Variants of a nanobody designed against a MoaD family protein

The target was a MoaD family protein from the bacterial candidate phyla, or possibly one domain of it. Its site combined a short helix near the N terminus, neighbouring strands and loops, and the C-terminal tail. The binder was a 125-residue nanobody (VHH).

Target sequence: MAVRVYIPTPFRRATKNKDQVELEAADIRRLLEQLEAEFSGLRGLVRNEQGEVHDHVNIYVNSEAIEALQGLATPLKDGDEVAIIPALAGGR

Starting nanobody: QVQLQESGGGLVQPGGSLRLSCAASGFTFSDYSMSWVRQAPGEGREWVSYIHKGGNLTYYADSVKGRFTIARDNVKNTLYLLMDSLKSDDTAVYYCARIREDGPSIGDVDFLDVWGQGTQVTVSS

Computed backbone of the complex, before any changes:
Amino acid sequence: MAVRVYIPTPFRRATKNKDQVELEAADIRRLLEQLEAEFSGLRGLVRNEQGEVHDHVNIYVNSEAIEALQGLATPLKDGDEVAIIPALAGGR
Amino acid sequence: QVQLQESGGGLVQPGGSLRLSCAASGFTFSDYSMSWVRQAPGEGREWVSYIHKGGNLTYYADSVKGRFTIARDNVKNTLYLLMDSLKSDDTAVYYCARIREDGPSIGDVDFLDVWGQGTQVTVSS
Repeated sequence: MAVRVYIPTPFRRATKNKDQVELEAADIRRLLEQLEAEFSGLRGLVRNEQGEVHDHVNIYVNSEAIEALQGLATPLKDGDEVAIIPALAGGR
Repeated sequence: QVQLQESGGGLVQPGGSLRLSCAASGFTFSDYSMSWVRQAPGEGREWVSYIHKGGNLTYYADSVKGRFTIARDNVKNTLYLLMDSLKSDDTAVYYCARIREDGPSIGDVDFLDVWGQGTQVTVSS
């Protein structure tokens, strides 16, 4: 089972210049935990110390924002595409 | 010098359409992902849309999804926002912005390093 994760340009050095990575995870929370474990340079960039996604970062599963789904508990399946997209702090 | 210059704003009736353009100069446009951001009077800035530097990955704020289309022409160094089915809530100054290429420091929240001057879109009946 593999989920493809798009890495935006500002984070690419933390993923060794890869703009896509493949991971196995049952939900978004697990995906982000595994992403940070594999690429320690991402720690603190996507999520705060409490494990919450920063206001200036949006996460999409198959073009749907996770806020329109189940948030960090959004389940993932083989072939899903996840995107980490920089946005604006404090405004949506 | 690095510049972004928006155009194409104007006054339009609800249900109408507009195409915004953003001319880029002073940098290699095709190396940068880009966003549109808007600001209504008396409100904070709202992210609208994002496009990957290669042009084939696009994402939208929920408020505009299905109505707006971001596009780019890397030969003409131009970013576009095609706006359909416009509503009064879309009234704002629209900015194009460049996504920084260098990685942020921990705690750095500013991913947009170059901004245009903005173009006014007004939707009124």

All structures and binding outcomes were computed, and none was tested experimentally. Residues were numbered sequentially along each chain, without an antibody scheme. Each mutant was made from and compared with the current lead, initially the starting nanobody.

The first mutant carried V109L in CDR3, where the valine rested against target H56. Predicted binding was greatly reduced, and no reliable complex was obtained. The longer leucine may have been hard to fit beside the histidine, but there were no dependable contacts to confirm this.

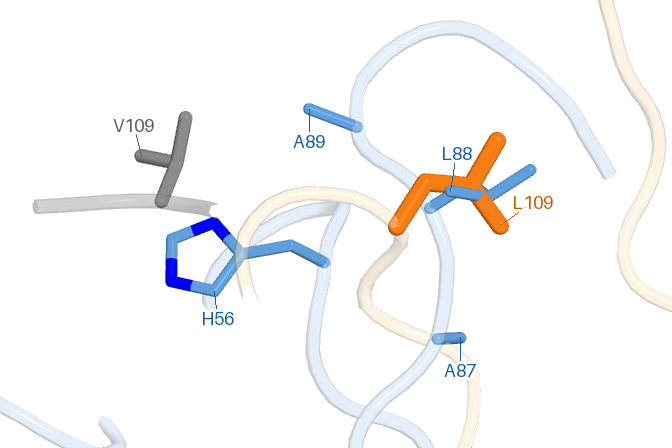
V109L overlaid on the earlier pose, with the old side chain gray, the new one orange, and target H56, A87, L88 and A89 blue. Throughout, dashed lines are the polar contacts of just the one model drawn; some don't hold up in repeat predictions, and the text doesn't count them.

G103V added a side chain to a CDR3 glycine that only grazed target P10. Predicted affinity fell sharply, and the nanobody could not be placed with confidence. Such a light contact did not explain the loss, which may have reflected the shape of the loop in this particular sequence background.

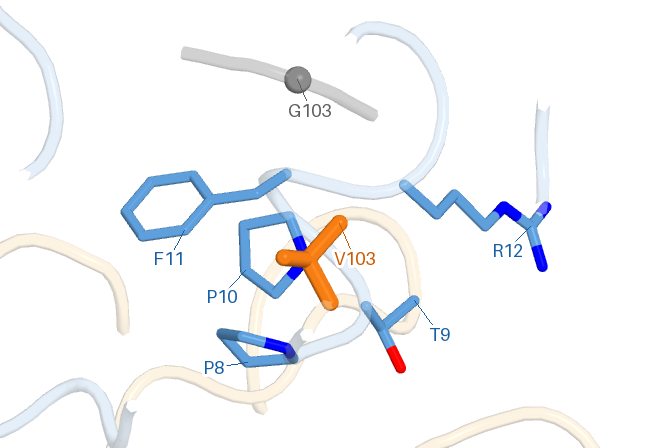
G103V overlaid on the earlier pose, beside target residues P8 to R12.

K53P and L112F were introduced together. In CDR2, K53 lay near the similarly charged target R12, while L112 in CDR3 touched target L88. This mutant was a better predicted binder and became the current lead. P53 brushed target Y6 and T9, and F112 covered both target A87 and L88, although binder H52 lost its hydrogen bond to Y6 and binder W115 its contact with L88. Relief of charge repulsion and broader packing on the tail were both plausible causes and could not be separated.

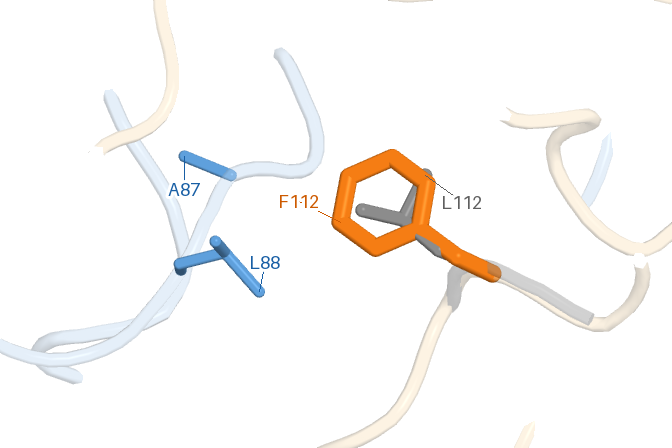
L112F beside target A87 and L88.

The next mutant paired D31S with Y59A. D31 in CDR1 scarcely reached target T9, whereas Y59 in CDR2 lay across target Y60, A83 and I85. Predicted binding was much reduced, with no trustworthy binding mode. Alanine probably left this hydrophobic strand surface uncovered, though D31S may have contributed.

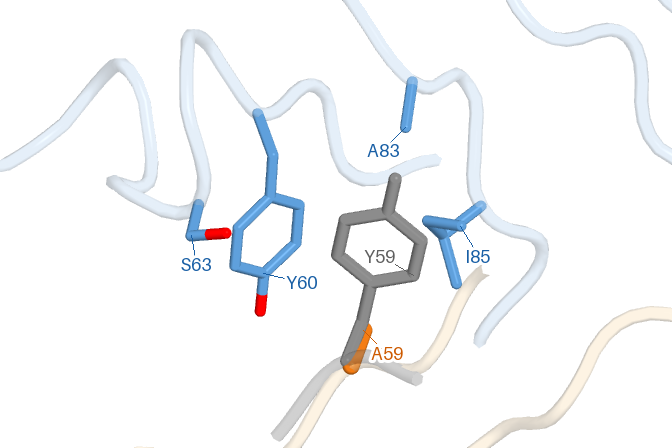
Y59A with target Y60, S63, A83 and I85.

S33T altered a CDR1 serine that was hydrogen bonded to target T9, and I106L altered a CDR3 residue resting on target G44. The result was a far poorer predicted binder that lacked a reliable placement. Both edits preserved chemical character but changed branching, suggesting that shape mattered at one or both positions.

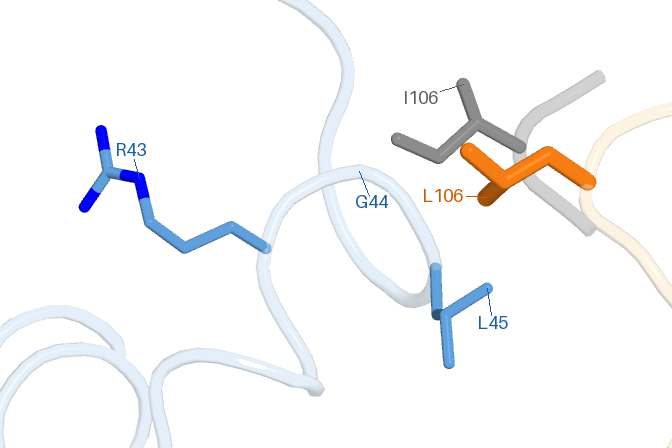
I106L near target R43, G44 and L45.

Y59M replaced the ring over target Y60, A83 and I85, while E101M replaced a CDR3 glutamate at the fringe of target T9 and P10. Predicted affinity fell steeply. M59 kept Y60 and I85 and reached target S63 but left A83, and M101 remained peripheral. Binder V109 gained target A89, but binder W47 lost target A87, and binder Y50 lost its hydrogen bond and packing with target Y6. A flexible methionine may have seated this face of the nanobody less well than the flat ring.

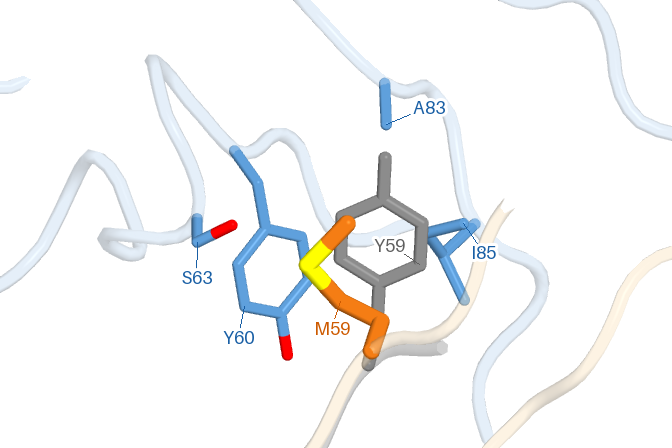
Y59M against target Y60, S63, A83 and I85.

Y59W enlarged the same ring, and the accompanying F112V shortened the residue covering target A87 and L88. Predicted binding was severely reduced, and no convincing complex emerged. Crowding by tryptophan, poorer coverage of the tail by valine, or both could have been responsible.

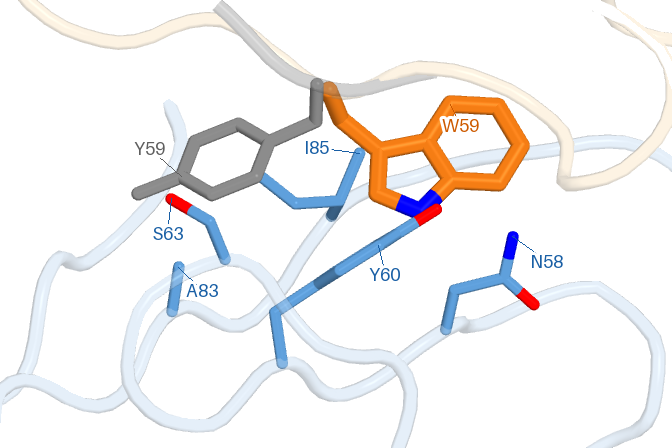
Y59W overlaid on the earlier pose, with target N58, Y60, S63, A83 and I85.

E101L was then combined with G103V. In the current lead, E101 lightly touched target T9 and P10, and G103 shared a backbone hydrogen bond with P10. Predicted affinity rose, and both edits were carried forward. L101 stayed peripheral, while V103 kept the hydrogen bond and packed against target P10, F11 and L45. Filling this nonpolar patch was a likely benefit. Because G103V alone had harmed the starting nanobody, its effect apparently depended on L101, on the earlier K53P and L112F, or on some combination.

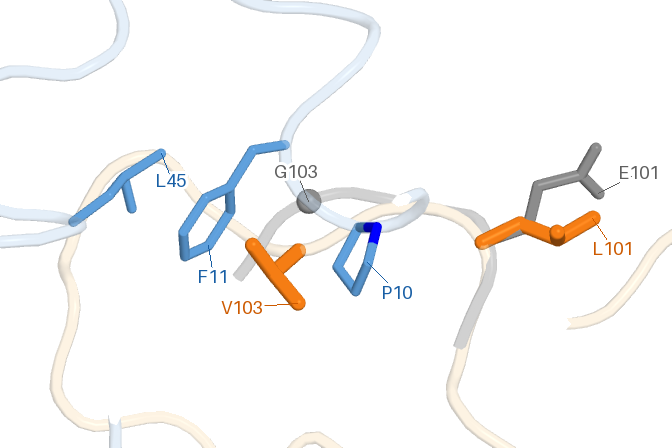
G103V and E101L with target P10, F11 and L45.

V103T put a hydroxyl on the side chain facing that patch, and F111L replaced a CDR3 ring touching target P10, F11, H56, V57 and P86. Predicted binding was essentially unchanged, and the current lead was kept. T103 only skimmed target P10, R13 and L45, and L111 retained H56 and P86. Binder S33 lost its hydrogen bond to target T9, and binder D62 approached the like charge of target E64. New packing by binder R100 on P10 and binder L101 on T9 may have offset these changes.

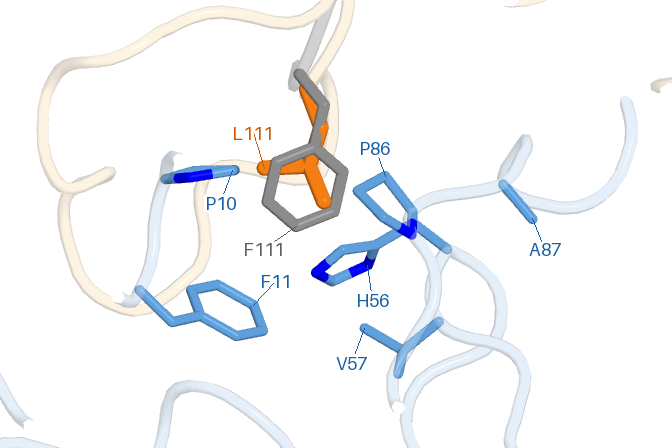
F111L among target P10, F11, H56, V57, P86 and A87.

F111H alone exchanged the same broadly contacting phenyl ring for an imidazole. This mutant was a poorer predicted binder. H111 formed hydrogen bonds to the side chain and backbone of target H56 but no longer touched target P10 or V57, and binder S33 and P53 lost interactions with target T9. Since leucine had been tolerated alongside V103T, polarity seemed a likelier problem than size, with the new bonds perhaps failing to repay the cost of burying a polar ring.

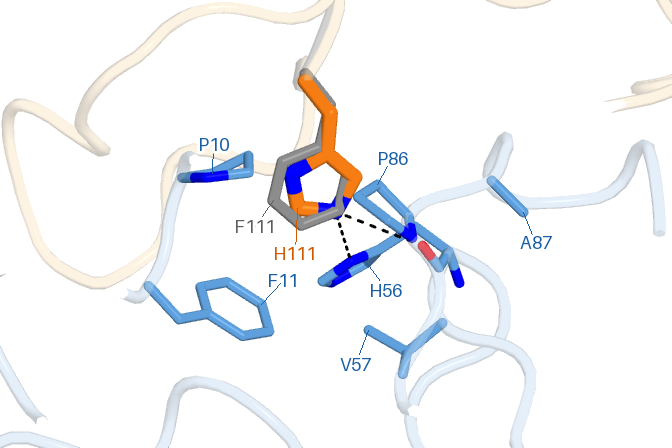
F111H among target P10, F11, H56, V57, P86 and A87.

Another CDR3 mutant carried P104I and G107T. P104 had no persistent target contact in the current lead, and G107 only brushed target G44. Predicted affinity stayed about level, and neither edit was retained. I104 grazed target R13 and T107 made no lasting contact, so both positions probably lay outside the main interface.

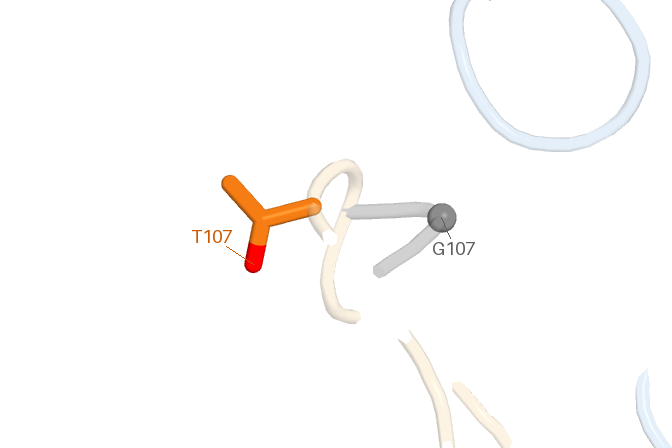
G107T with the old binder overlaid on the new pose and no target residue close enough to be drawn.

Y50H was paired with F111M. Y50 in CDR2 was hydrogen bonded to target Y6 and lay against Y6, I85 and P86, while F111 occupied the patch around target F11 and H56. Predicted binding was greatly reduced, leaving no dependable model of the complex. Changing both aromatic residues that met target P86 may have undermined the centre of the interface, but neither edit could be blamed individually.

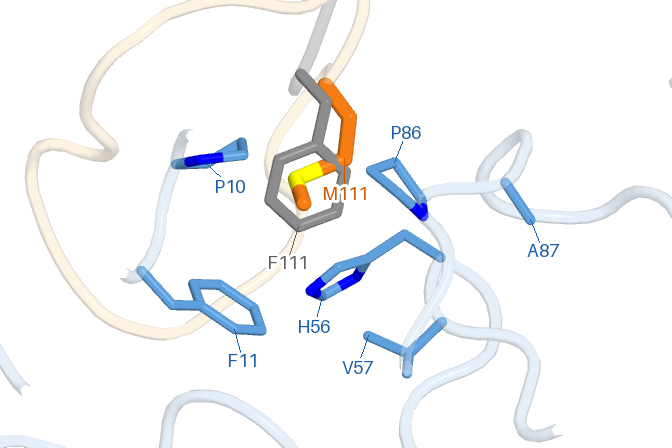
F111M with target P10, F11, H56, V57, P86 and A87.

Y59I changed the tyrosine over target Y60, A83 and I85, and D110Y changed a CDR3 aspartate with no regular target partner. The mutant was a much poorer predicted binder. Y110 reached target R92, but I59 lost A83. The hydrogen bonds from binder S33 to target T9 and binder Y50 to target Y6 disappeared, as did the contact of binder W47 with target A87. The resemblance to the Y59M mutant suggested that tyrosine at position 59 helped align neighbouring contacts.

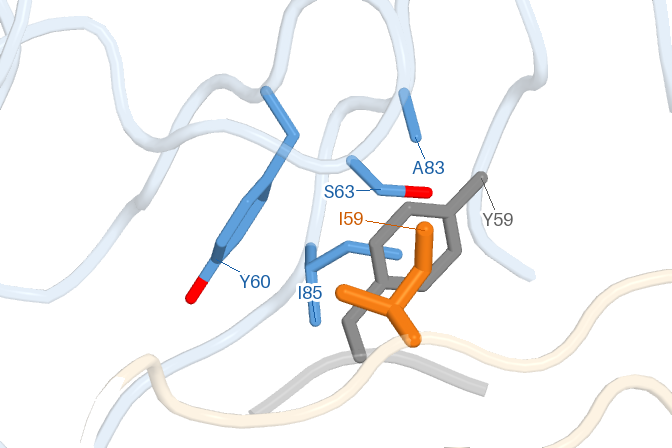
Y59I beside target Y60, S63, A83 and I85.

S33D placed a carboxylate at the CDR1 position whose hydroxyl bonded to target T9. Predicted binding was greatly improved, and this mutant became the current lead. D33 formed hydrogen bonds with both the side chain and the backbone of T9. Binder V103 gained a backbone hydrogen bond to target R13, while binder P53 ceased packing on T9. Aspartate probably anchored the start of the target helix more firmly, because a carboxylate can accept bonds from a hydroxyl and a backbone amide at once.

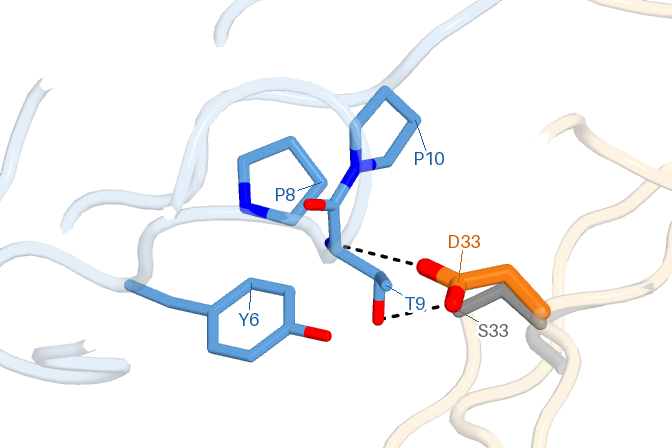
S33D with target Y6, P8, T9 and P10.

V103M and I106E were made together, replacing the valine on target P10, F11 and L45 and the isoleucine on target G44. There was no appreciable change in predicted affinity, so the current lead stood. M103 kept the backbone bond to P10 and the packing on P10 and F11, but lost L45 and the bond to target R13. E106 still rested on G44. The preserved contacts were presumably enough to hold the loop.

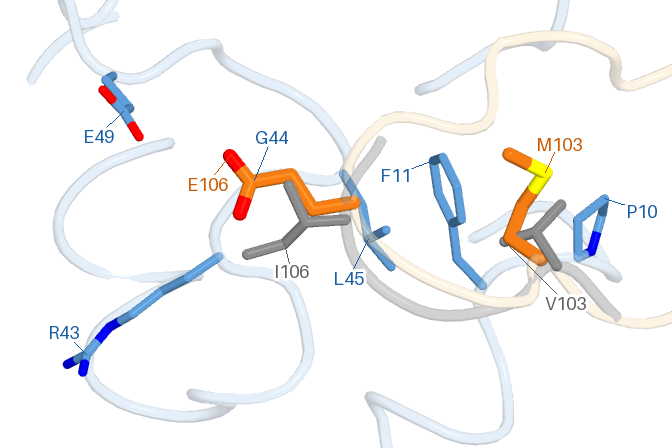
V103M and I106E near target P10, F11, R43, G44, L45 and E49.

H52I replaced a CDR2 histidine lying against target Y6, and S105M replaced a CDR3 serine in faint contact with target R13 and L45. Predicted affinity fell by a wide margin. I52 still met Y6, and M105 grazed L45. Binder D33 traded its hydrogen bond with the target T9 side chain for one with Y6, binder Y50 lost its own bond to Y6, and binder W47 left target I85. This rearrangement was a plausible cause, although it could not be assigned to either edit.

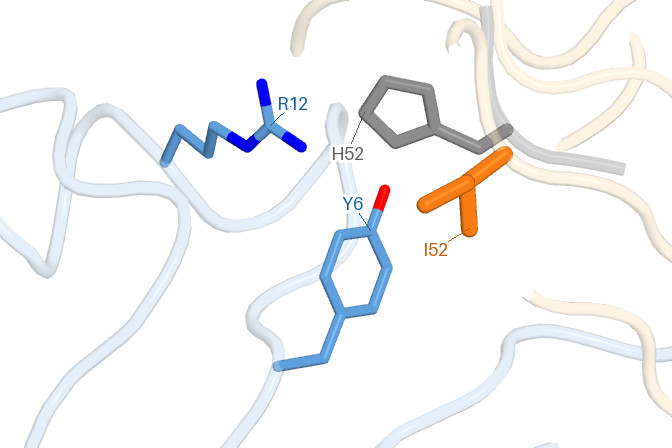
H52I beside target Y6 and R12.

The best design overall was the S33D mutant, which also carried K53P, E101L, G103V and L112F. It was a far better predicted binder than the starting nanobody, with a confidently modelled interface.

Final sequence: QVQLQESGGGLVQPGGSLRLSCAASGFTFSDYDMSWVRQAPGEGREWVSYIHPGGNLTYYADSVKGRFTIARDNVKNTLYLLMDSLKSDDTAVYYCARIRLDVPSIGDVDFFDVWGQGTQVTVSS

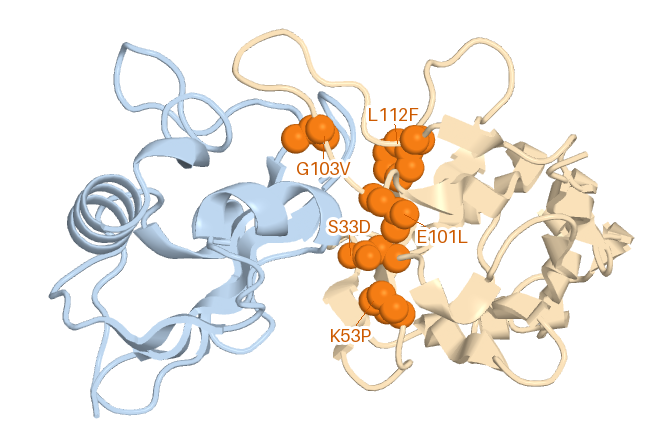
The final complex, with the target pale blue, the binder pale orange and side chains that differ from the start as orange spheres.

Taken together, the predictions favored broad hydrophobic coverage held by well-placed polar contacts. The clearest single preference was aspartate at binder position 33, facing target T9. Binder Y50, H52 and Y59 supplied rings for the strand surface around target Y6, Y60 and I85. Position 111 suited a nonpolar residue near target H56 and P86, and position 103, in a suitable background, took valine or methionine against target P10 and F11. Binder F112 joined framework V37, R45 and W47 around target L88, while binder K65 and D102 formed salt bridges with target E64 and R13, respectively, that no edit probed. The predictions argued against histidine at 111 and leucine at 109 and, on the weaker evidence of paired edits, against replacing Y50, H52 or Y59 or leaving a positive charge at 53 beside target R12.